The target is an archaeal arsenate reductase (glutaredoxin), with this sequence: MKYYHNPRCSKSRQGLEFIPSNCKIILYLKEDVSADDYASILQRYDGNVLDLLRNQELPAKGVNFNSYRIDELAEFLTQNPIVLQRPILDDGESIIIGRPVENISTHLNI

The starting binder is a nanobody, numbered sequentially along its chain: QVQLQESGGGLVQAGGSLRLSCAASGSLSGGVLEGWYRQAPGKQRELVAAIITNEYTAYANSVKGRFTISRDNAANTVYLQMNSLKPEDTAVYYCNVLVLVDPDDDAEYWGQGTQVTVSS

Predicted structure:
Amino acid sequence: MKYYHNPRCSKSRQGLEFIPSNCKIILYLKEDVSADDYASILQRYDGNVLDLLRNQELPAKGVNFNSYRIDELAEFLTQNPIVLQRPILDDGESIIIGRPVENISTHLNI
Amino acid sequence: QVQLQESGGGLVQAGGSLRLSCAASGSLSGGVLEGWYRQAPGKQRELVAAIITNEYTAYANSVKGRFTISRDNAANTVYLQMNSLKPEDTAVYYCNVLVLVDPDDDAEYWGQGTQVTVSS
Repeated sequence: MKYYHNPRCSKSRQGLEFIPSNCKIILYLKEDVSADDYASILQRYDGNVLDLLRNQELPAKGVNFNSYRIDELAEFLTQNPIVLQRPILDDGESIIIGRPVENISTHLNI
Repeated sequence: QVQLQESGGGLVQAGGSLRLSCAASGSLSGGVLEGWYRQAPGKQRELVAAIITNEYTAYANSVKGRFTISRDNAANTVYLQMNSLKPEDTAVYYCNVLVLVDPDDDAEYWGQGTQVTVSS
């Protein structure tokens, strides 16, 4: 189980309160996340992959992400991790975006 | 303003131990991330260990099982216990603290760095 966390984000901090103490916390803006890890998130997300992107961020402005393959999106995220939507819970099967933060607590049956 | 003072660096032989300290002067109420980064010559600065919201810890894969981060709330000090040191751990180690000033705003502070040198 992994939790992709931004300490500067209030929703990321709120969602952290539901996370078990043995969950691996990934500070994706402070440490390198591999392109393979991003690709795994993008491939396993059950929804529109664009939900995983923050279009308001400067590196995302004017970019047509609909034209990207998954490997291209993953590489883009390695260079522009601020564009990744947060928080993200990866329980090893499902990818959950904590927006609203209750998506996390509902998934964990809390 | 918060000022950070690192100490505990030095020269040590491989297999040895060091304990780094980061003492804060000023208020750390609202600290949401406290940690250690390191930078070796010719390399980018990397996260070593962090305490997240005074509860969770994160470690770089290269230091897991050897390094332990902890906090003494009364002393307003963060520690990095470094055991089984390797020459690859040689770097300048920097203390870093992120403090909430309100729910959507924060301030980030850095120490000046302390040299750790591990000889073979």

The site on the target combines loop residues such as Pro7, Arg8, Lys30 and Glu31 with a largely nonpolar patch running from helical Leu16 through Ile19, Pro20 and Ser21 to Ile25 and Leu27. The binder's CDR2 meets this patch through Ile52 and Tyr56, while CDR3 surrounds target Arg8 with Leu98, Asp106 and Glu108. Every structure and effect here comes from comparing computer predictions, and none is measured.

The first mutant changes alanine 50 to isoleucine, alanine 58 to leucine and asparagine 96 to threonine. In predicted binding, it is a step backward from the running best, which is still the starting design. Both CDR2 alanines lie just within reach of target Leu27, and Asn96 in CDR3 grazes target Lys30. The mutant cannot be placed reliably, so crowding by the larger side chains is only a guess.

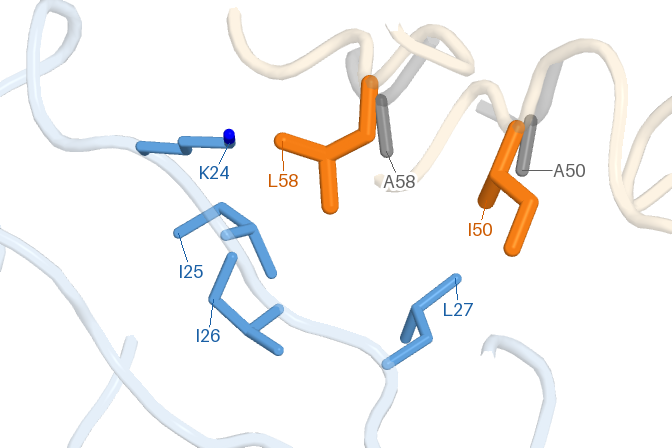
Ala58 to Leu and Ala50 to Ile, overlaid on the earlier pose near target Ile25 and Leu27, with old side chains gray, new ones orange and target residues blue. The close-ups each come from a single predicted structure, whose polar contacts are dashed; some don't hold up in repeat predictions, and the text doesn't count them.

What tyrosine 56 to phenylalanine does to predicted binding is strengthen it. The tyrosine hydrogen bonds to the target backbone at Leu16 and Ile19 and rests against Leu16, Ser21 and Ile25. Phenylalanine gives up those bonds but extends the packing to Ile19 and Pro20. Removing the hydroxyl apparently lets the ring settle more fully into the patch. This mutant becomes the running best.

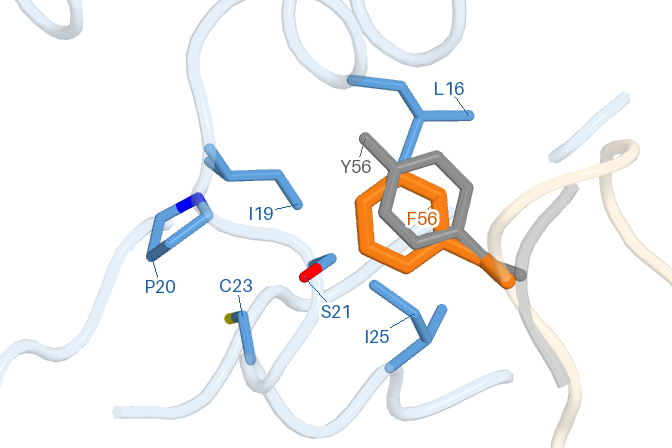
Tyr56 to Phe beside target Leu16, Ile19, Pro20, Ser21 and Ile25.

The next change is glutamate 55 to serine with leucine 98 to tryptophan, and the modelled hold on the target is much looser. Glu55 in CDR2 only brushes target Ser21, whereas Leu98 lies against target Arg8. Tryptophan may be too bulky there, but with no dependable pose, neither substitution can be singled out.

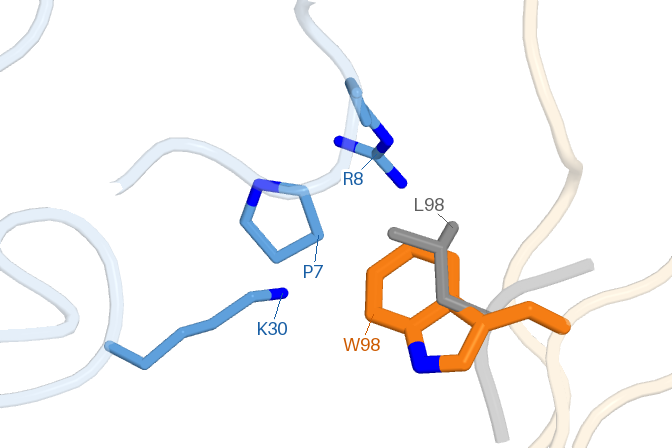
Leu98 to Trp, overlaid on the earlier pose near target Pro7, Arg8 and Lys30.

After alanine 50 to lysine and phenylalanine 56 to aspartate, the binder is expected to show a large loss in affinity. No convincing complex emerges. The pair puts one charge near target Leu27 and another where the ring covered Leu16 and Ile25, and burying charges against nonpolar surface is usually costly.

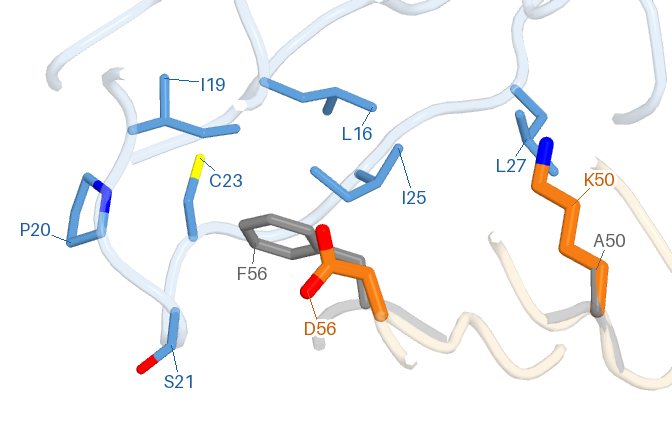
Phe56 to Asp and Ala50 to Lys, overlaid on the earlier pose near target Leu16, Ile25 and Leu27.

In terms of predicted binding, phenylalanine 56 to tryptophan is a long step backward. Phenylalanine fits between target Leu16, Pro20 and Ile25, while the tryptophan mutant finds no well-defined position. Being aromatic is not enough, and the double ring is probably too large.

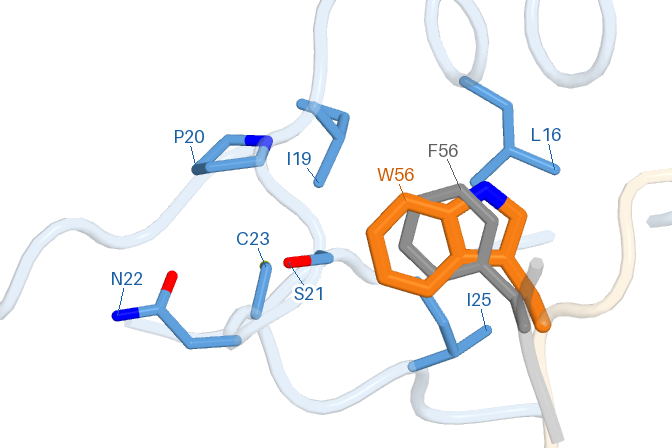
Phe56 to Trp among target Leu16, Ile19, Pro20, Ser21 and Ile25.

Together, leucine 100 to alanine and aspartate 106 to valine strengthen predicted binding. Position 100 stays at the fringe of target Arg13. Val106 loses the aspartate's salt bridge to target Arg8, but still packs against that residue and adds a backbone hydrogen bond to it. The backbone of binder Pro103 also gains a bond to Arg13, suggesting that CDR3 sits better as a whole. Both substitutions are carried forward.

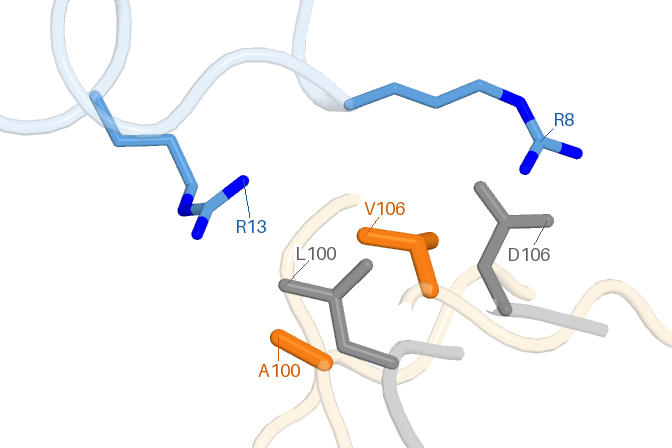
Asp106 to Val and Leu100 to Ala beside target Arg8 and Arg13.

With the reversal of phenylalanine 56 to tyrosine, the computed hold is much looser. The hydroxyl bonds to the backbone of target Ile19, but the ring loses its contact with Pro20. In this setting, the hydrogen bond does not seem to repay the disturbed packing.

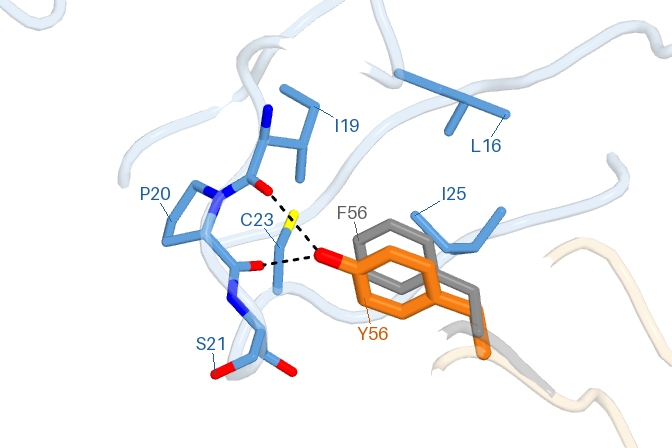
Phe56 to Tyr beside target Ile19, Pro20, Ser21 and Ile25.

After alanine 58 to tyrosine, the binder shows a predicted gain in affinity over the running best. Alanine hardly reaches target Ile25 and Leu27, whereas tyrosine lies against Leu27 and Glu31, plausibly covering unused surface. Elsewhere, binder Asp104 gains a hydrogen bond to target Ser10, and binder Leu98 slips off target Pro7. Tyr58 is kept.

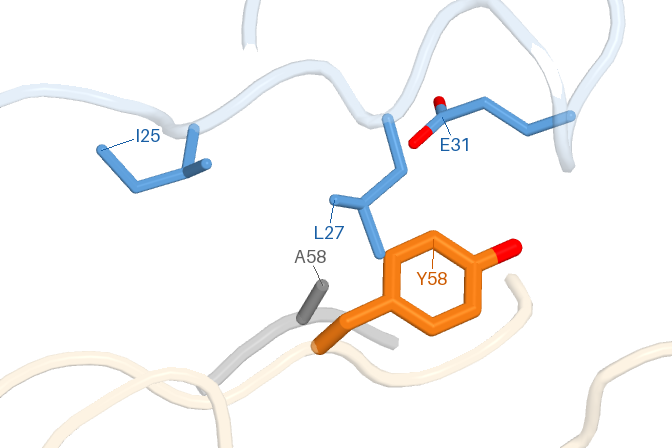
Ala58 to Tyr beside target Ile25, Leu27 and Glu31.

The combination of glutamate 55 to arginine, valine 99 to isoleucine and valine 101 to proline is a modelled improvement in binding. Where glutamate skims target Ser21, arginine hydrogen bonds to the backbone of Leu16 and Ile19, the same residues Tyr56 once bonded to. Positions 99 and 101 make no lasting target contact before or after, though they could reshape CDR3. The Asp104 and Val106 hydrogen bonds disappear, as does binder Val32's contact with target Pro7. Arg55 is the most visible explanation, but it is not tested alone, and all three substitutions are carried forward.

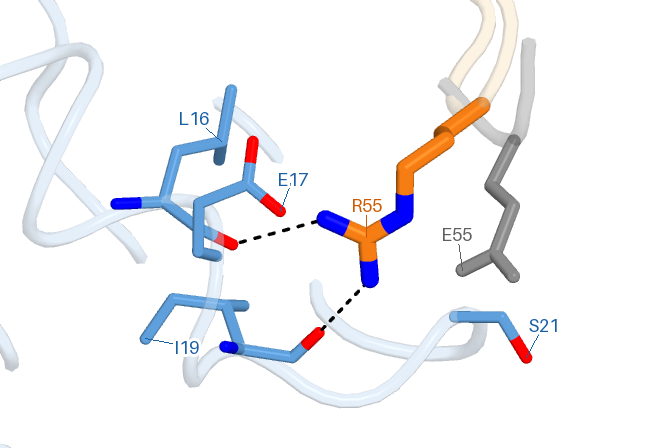
Glu55 to Arg beside target Leu16, Glu17, Ile19 and Ser21.

Changing leucine 98 to phenylalanine and valine 106 to aspartate greatly weakens predicted binding. Phe98 reaches target Pro7 as well as Arg8, but Asp106 scarcely meets Arg8 and does not recover its old salt bridge. Binder Leu33 loses Pro7, and Pro103 loses its bond to target Arg13. Either substitution could be unsettling the loop.

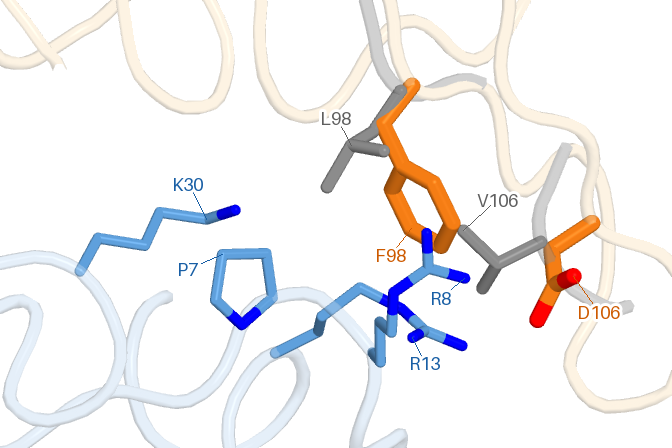
Leu98 to Phe and Val106 to Asp near target Pro7, Arg8, Arg13 and Lys30.

For phenylalanine 56 to leucine, the modelled hold is far looser. Leucine keeps target Ser21 and Ile25 but lets go of Leu16, Ile19 and Pro20. Although nonpolar, it appears too small to span the patch as a flat ring does.

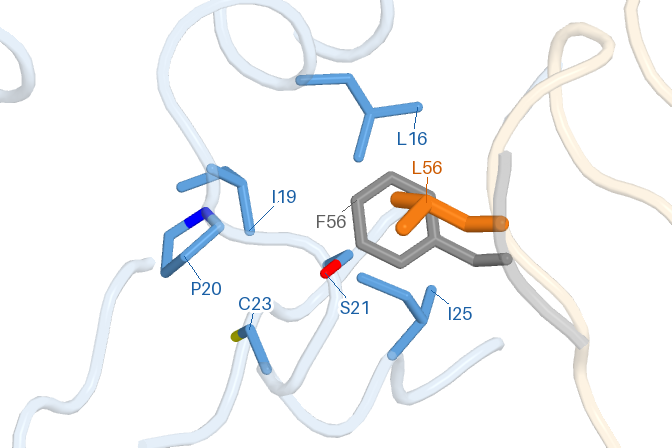
Phe56 to Leu near target Leu16, Ile19, Pro20, Ser21 and Ile25.

After leucine 33 to phenylalanine and proline 103 to tyrosine, expected affinity is about level with the running best. In CDR1, Phe33 contacts target Pro7 and Lys30 just as leucine does. Tyr103 loses the backbone bond to target Arg13, while binder Glu108 packs more closely on target Arg8. These shifts may offset each other, and the running best stands.

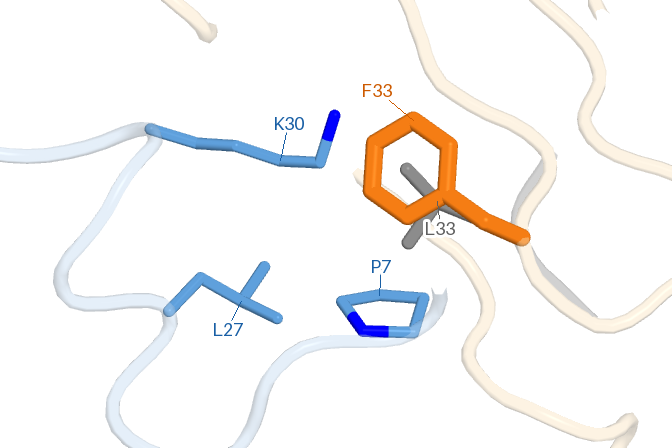
Leu33 to Phe beside target Pro7, Leu27 and Lys30.

In computed binding, threonine 53 to serine, phenylalanine 56 to tyrosine and proline 103 to glycine amount to neither a gain nor a loss. Ser53 stays peripheral, near target His5 and Leu16, and Gly103 keeps the bond to Arg13. Tyr56 bonds to the Ile19 backbone and again misses Pro20. Binder Val32 regains target Pro7 and Asp104 regains Ser10, which may compensate. The cost of tyrosine thus seems to depend on its surroundings, which now also include Arg55 and Tyr58. The mutant is not kept.

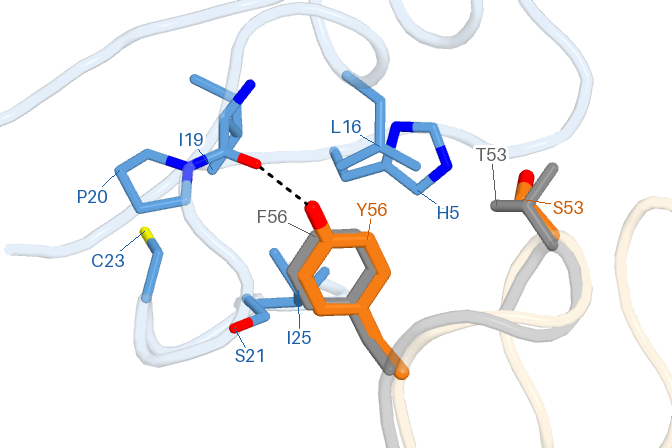
Phe56 to Tyr and Thr53 to Ser near target His5, Leu16, Ile19, Pro20 and Ile25.

What valine 32 to isoleucine does to predicted binding is leave it essentially as is. The longer CDR1 side chain keeps target Arg13 and also reaches Pro7. An extra contact need not bring a benefit, and valine stays.

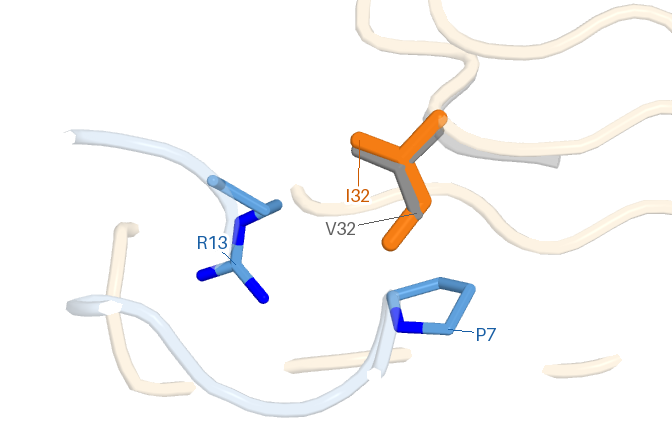
Val32 to Ile between target Pro7 and Arg13.

With glutamate 108 to arginine, the predicted hold becomes much looser. Glu108 forms a salt bridge with target Arg8, and the mutant has no trustworthy pose. The likely cause is that an attraction has been replaced by two positive charges facing each other.

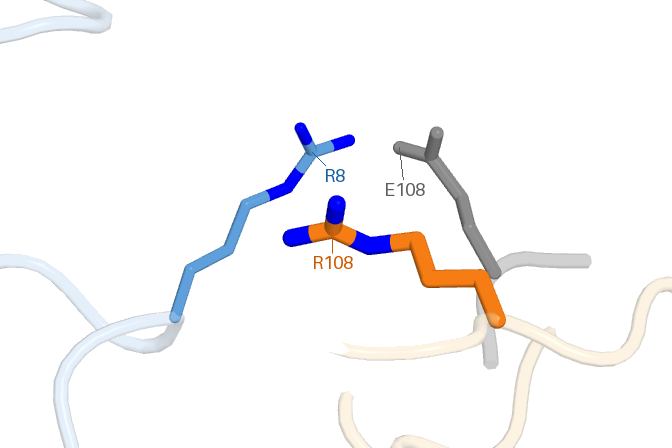
Glu108 to Arg beside target Arg8.

After phenylalanine 56 to isoleucine, alanine 100 to tryptophan and proline 103 to leucine, the binder shows a large predicted loss in affinity. Ile56 retains only target Ile25. Trp100 packs against target Arg13, Leu103 keeps its backbone bond and reaches Gln14, and Tyr58 bonds to Glu31. However, binder Val32 leaves Arg13, and binder Leu33 and Tyr37 leave Lys30. The uncovered patch echoes the leucine result at 56, though the other substitutions may contribute.

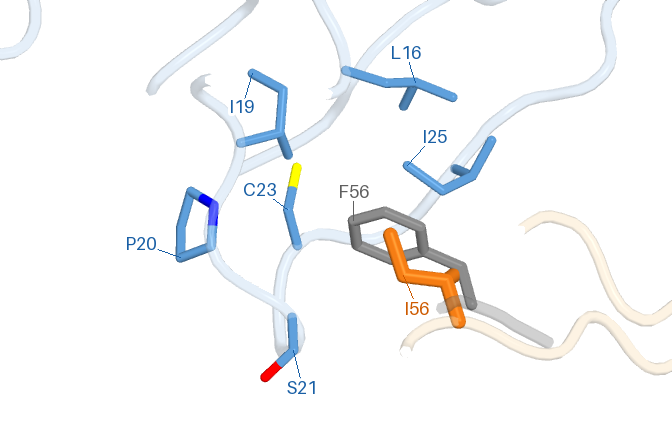
Phe56 to Ile near target Leu16, Ile19, Pro20, Ser21 and Ile25.

In terms of modelled binding, leucine 33 to isoleucine is neither a gain nor a loss. The side chain keeps target Pro7 and trades Lys30 for Leu27, while binder Leu98 regains Pro7. This position seems tolerant of different nonpolar shapes, and leucine is retained.

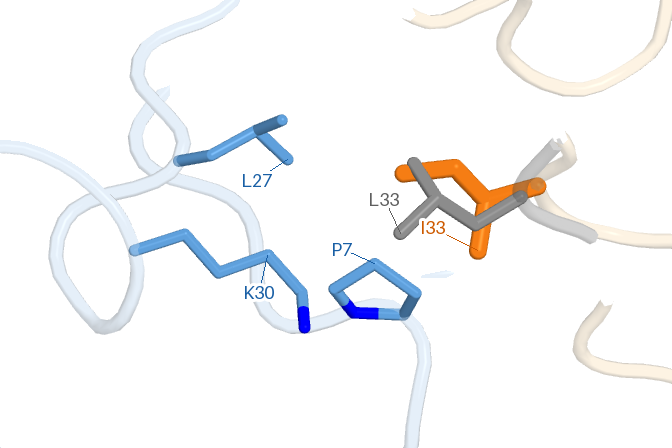
Leu33 to Ile beside target Pro7, Leu27 and Lys30.

Pairing phenylalanine 56 to leucine with proline 103 to tyrosine sharply weakens predicted binding. Tyr103 keeps the backbone bond to target Arg13, packs against Ser10 and Gln14, and hydrogen bonds to Gln14. Leu56 again holds only Ser21 and Ile25. Since that substitution is very costly alone, it probably dominates here too.

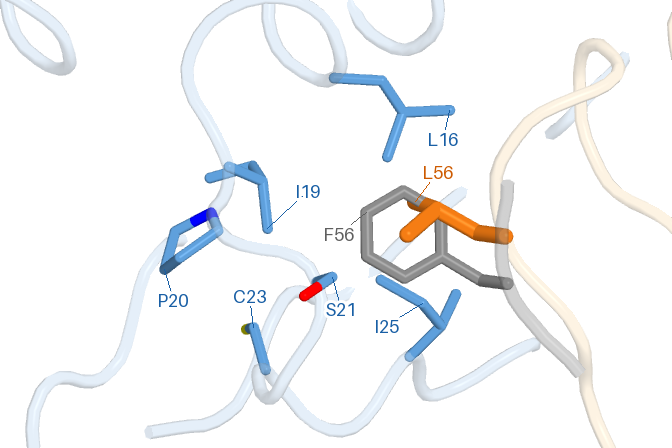
Phe56 to Leu alongside target Leu16, Ile19, Pro20, Ser21 and Ile25.

The best design overall carries Arg55, Phe56, Tyr58, Ile99, Ala100, Pro101 and Val106. It has a confidently modelled interface and is predicted to bind far better than the start: QVQLQESGGGLVQAGGSLRLSCAASGSLSGGVLEGWYRQAPGKQRELVAAIITNRFTYYANSVKGRFTISRDNAANTVYLQMNSLKPEDTAVYYCNVLIAPDPDDVAEYWGQGTQVTVSS

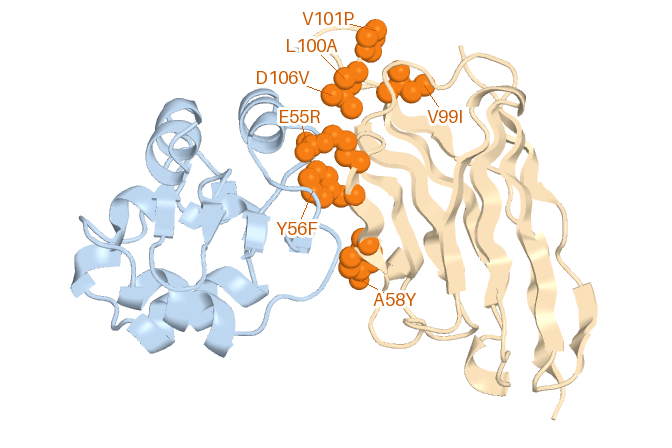
The final complex, with the target pale blue, the binder pale orange and side chains that differ from the start as orange spheres.

For this target, the predictions favor phenylalanine at binder position 56, spanning target Leu16, Ile19, Pro20, Ser21 and Ile25. Tryptophan and smaller aliphatic side chains fare poorly there, and tyrosine is tolerated only in some settings. Beside it, they favor Tyr58 over target Leu27 and Glu31 and, less certainly, Arg55 bonding to the target backbone. Binder Ile52 adds nonpolar cover on Ile25 and Leu27, though it is never varied.

Around target Arg8, the favored arrangement is a negative charge at binder position 108, flanked by the modest nonpolar side chains Leu98 and Val106, with the backbone at 103 reaching target Arg13. Binder positions 32 and 33 accept the nonpolar alternatives tried without gain. The predictions argue against a positive charge at 108 and, on the weaker evidence of combined substitutions, against large rings at 98 or charges at 50 and 56.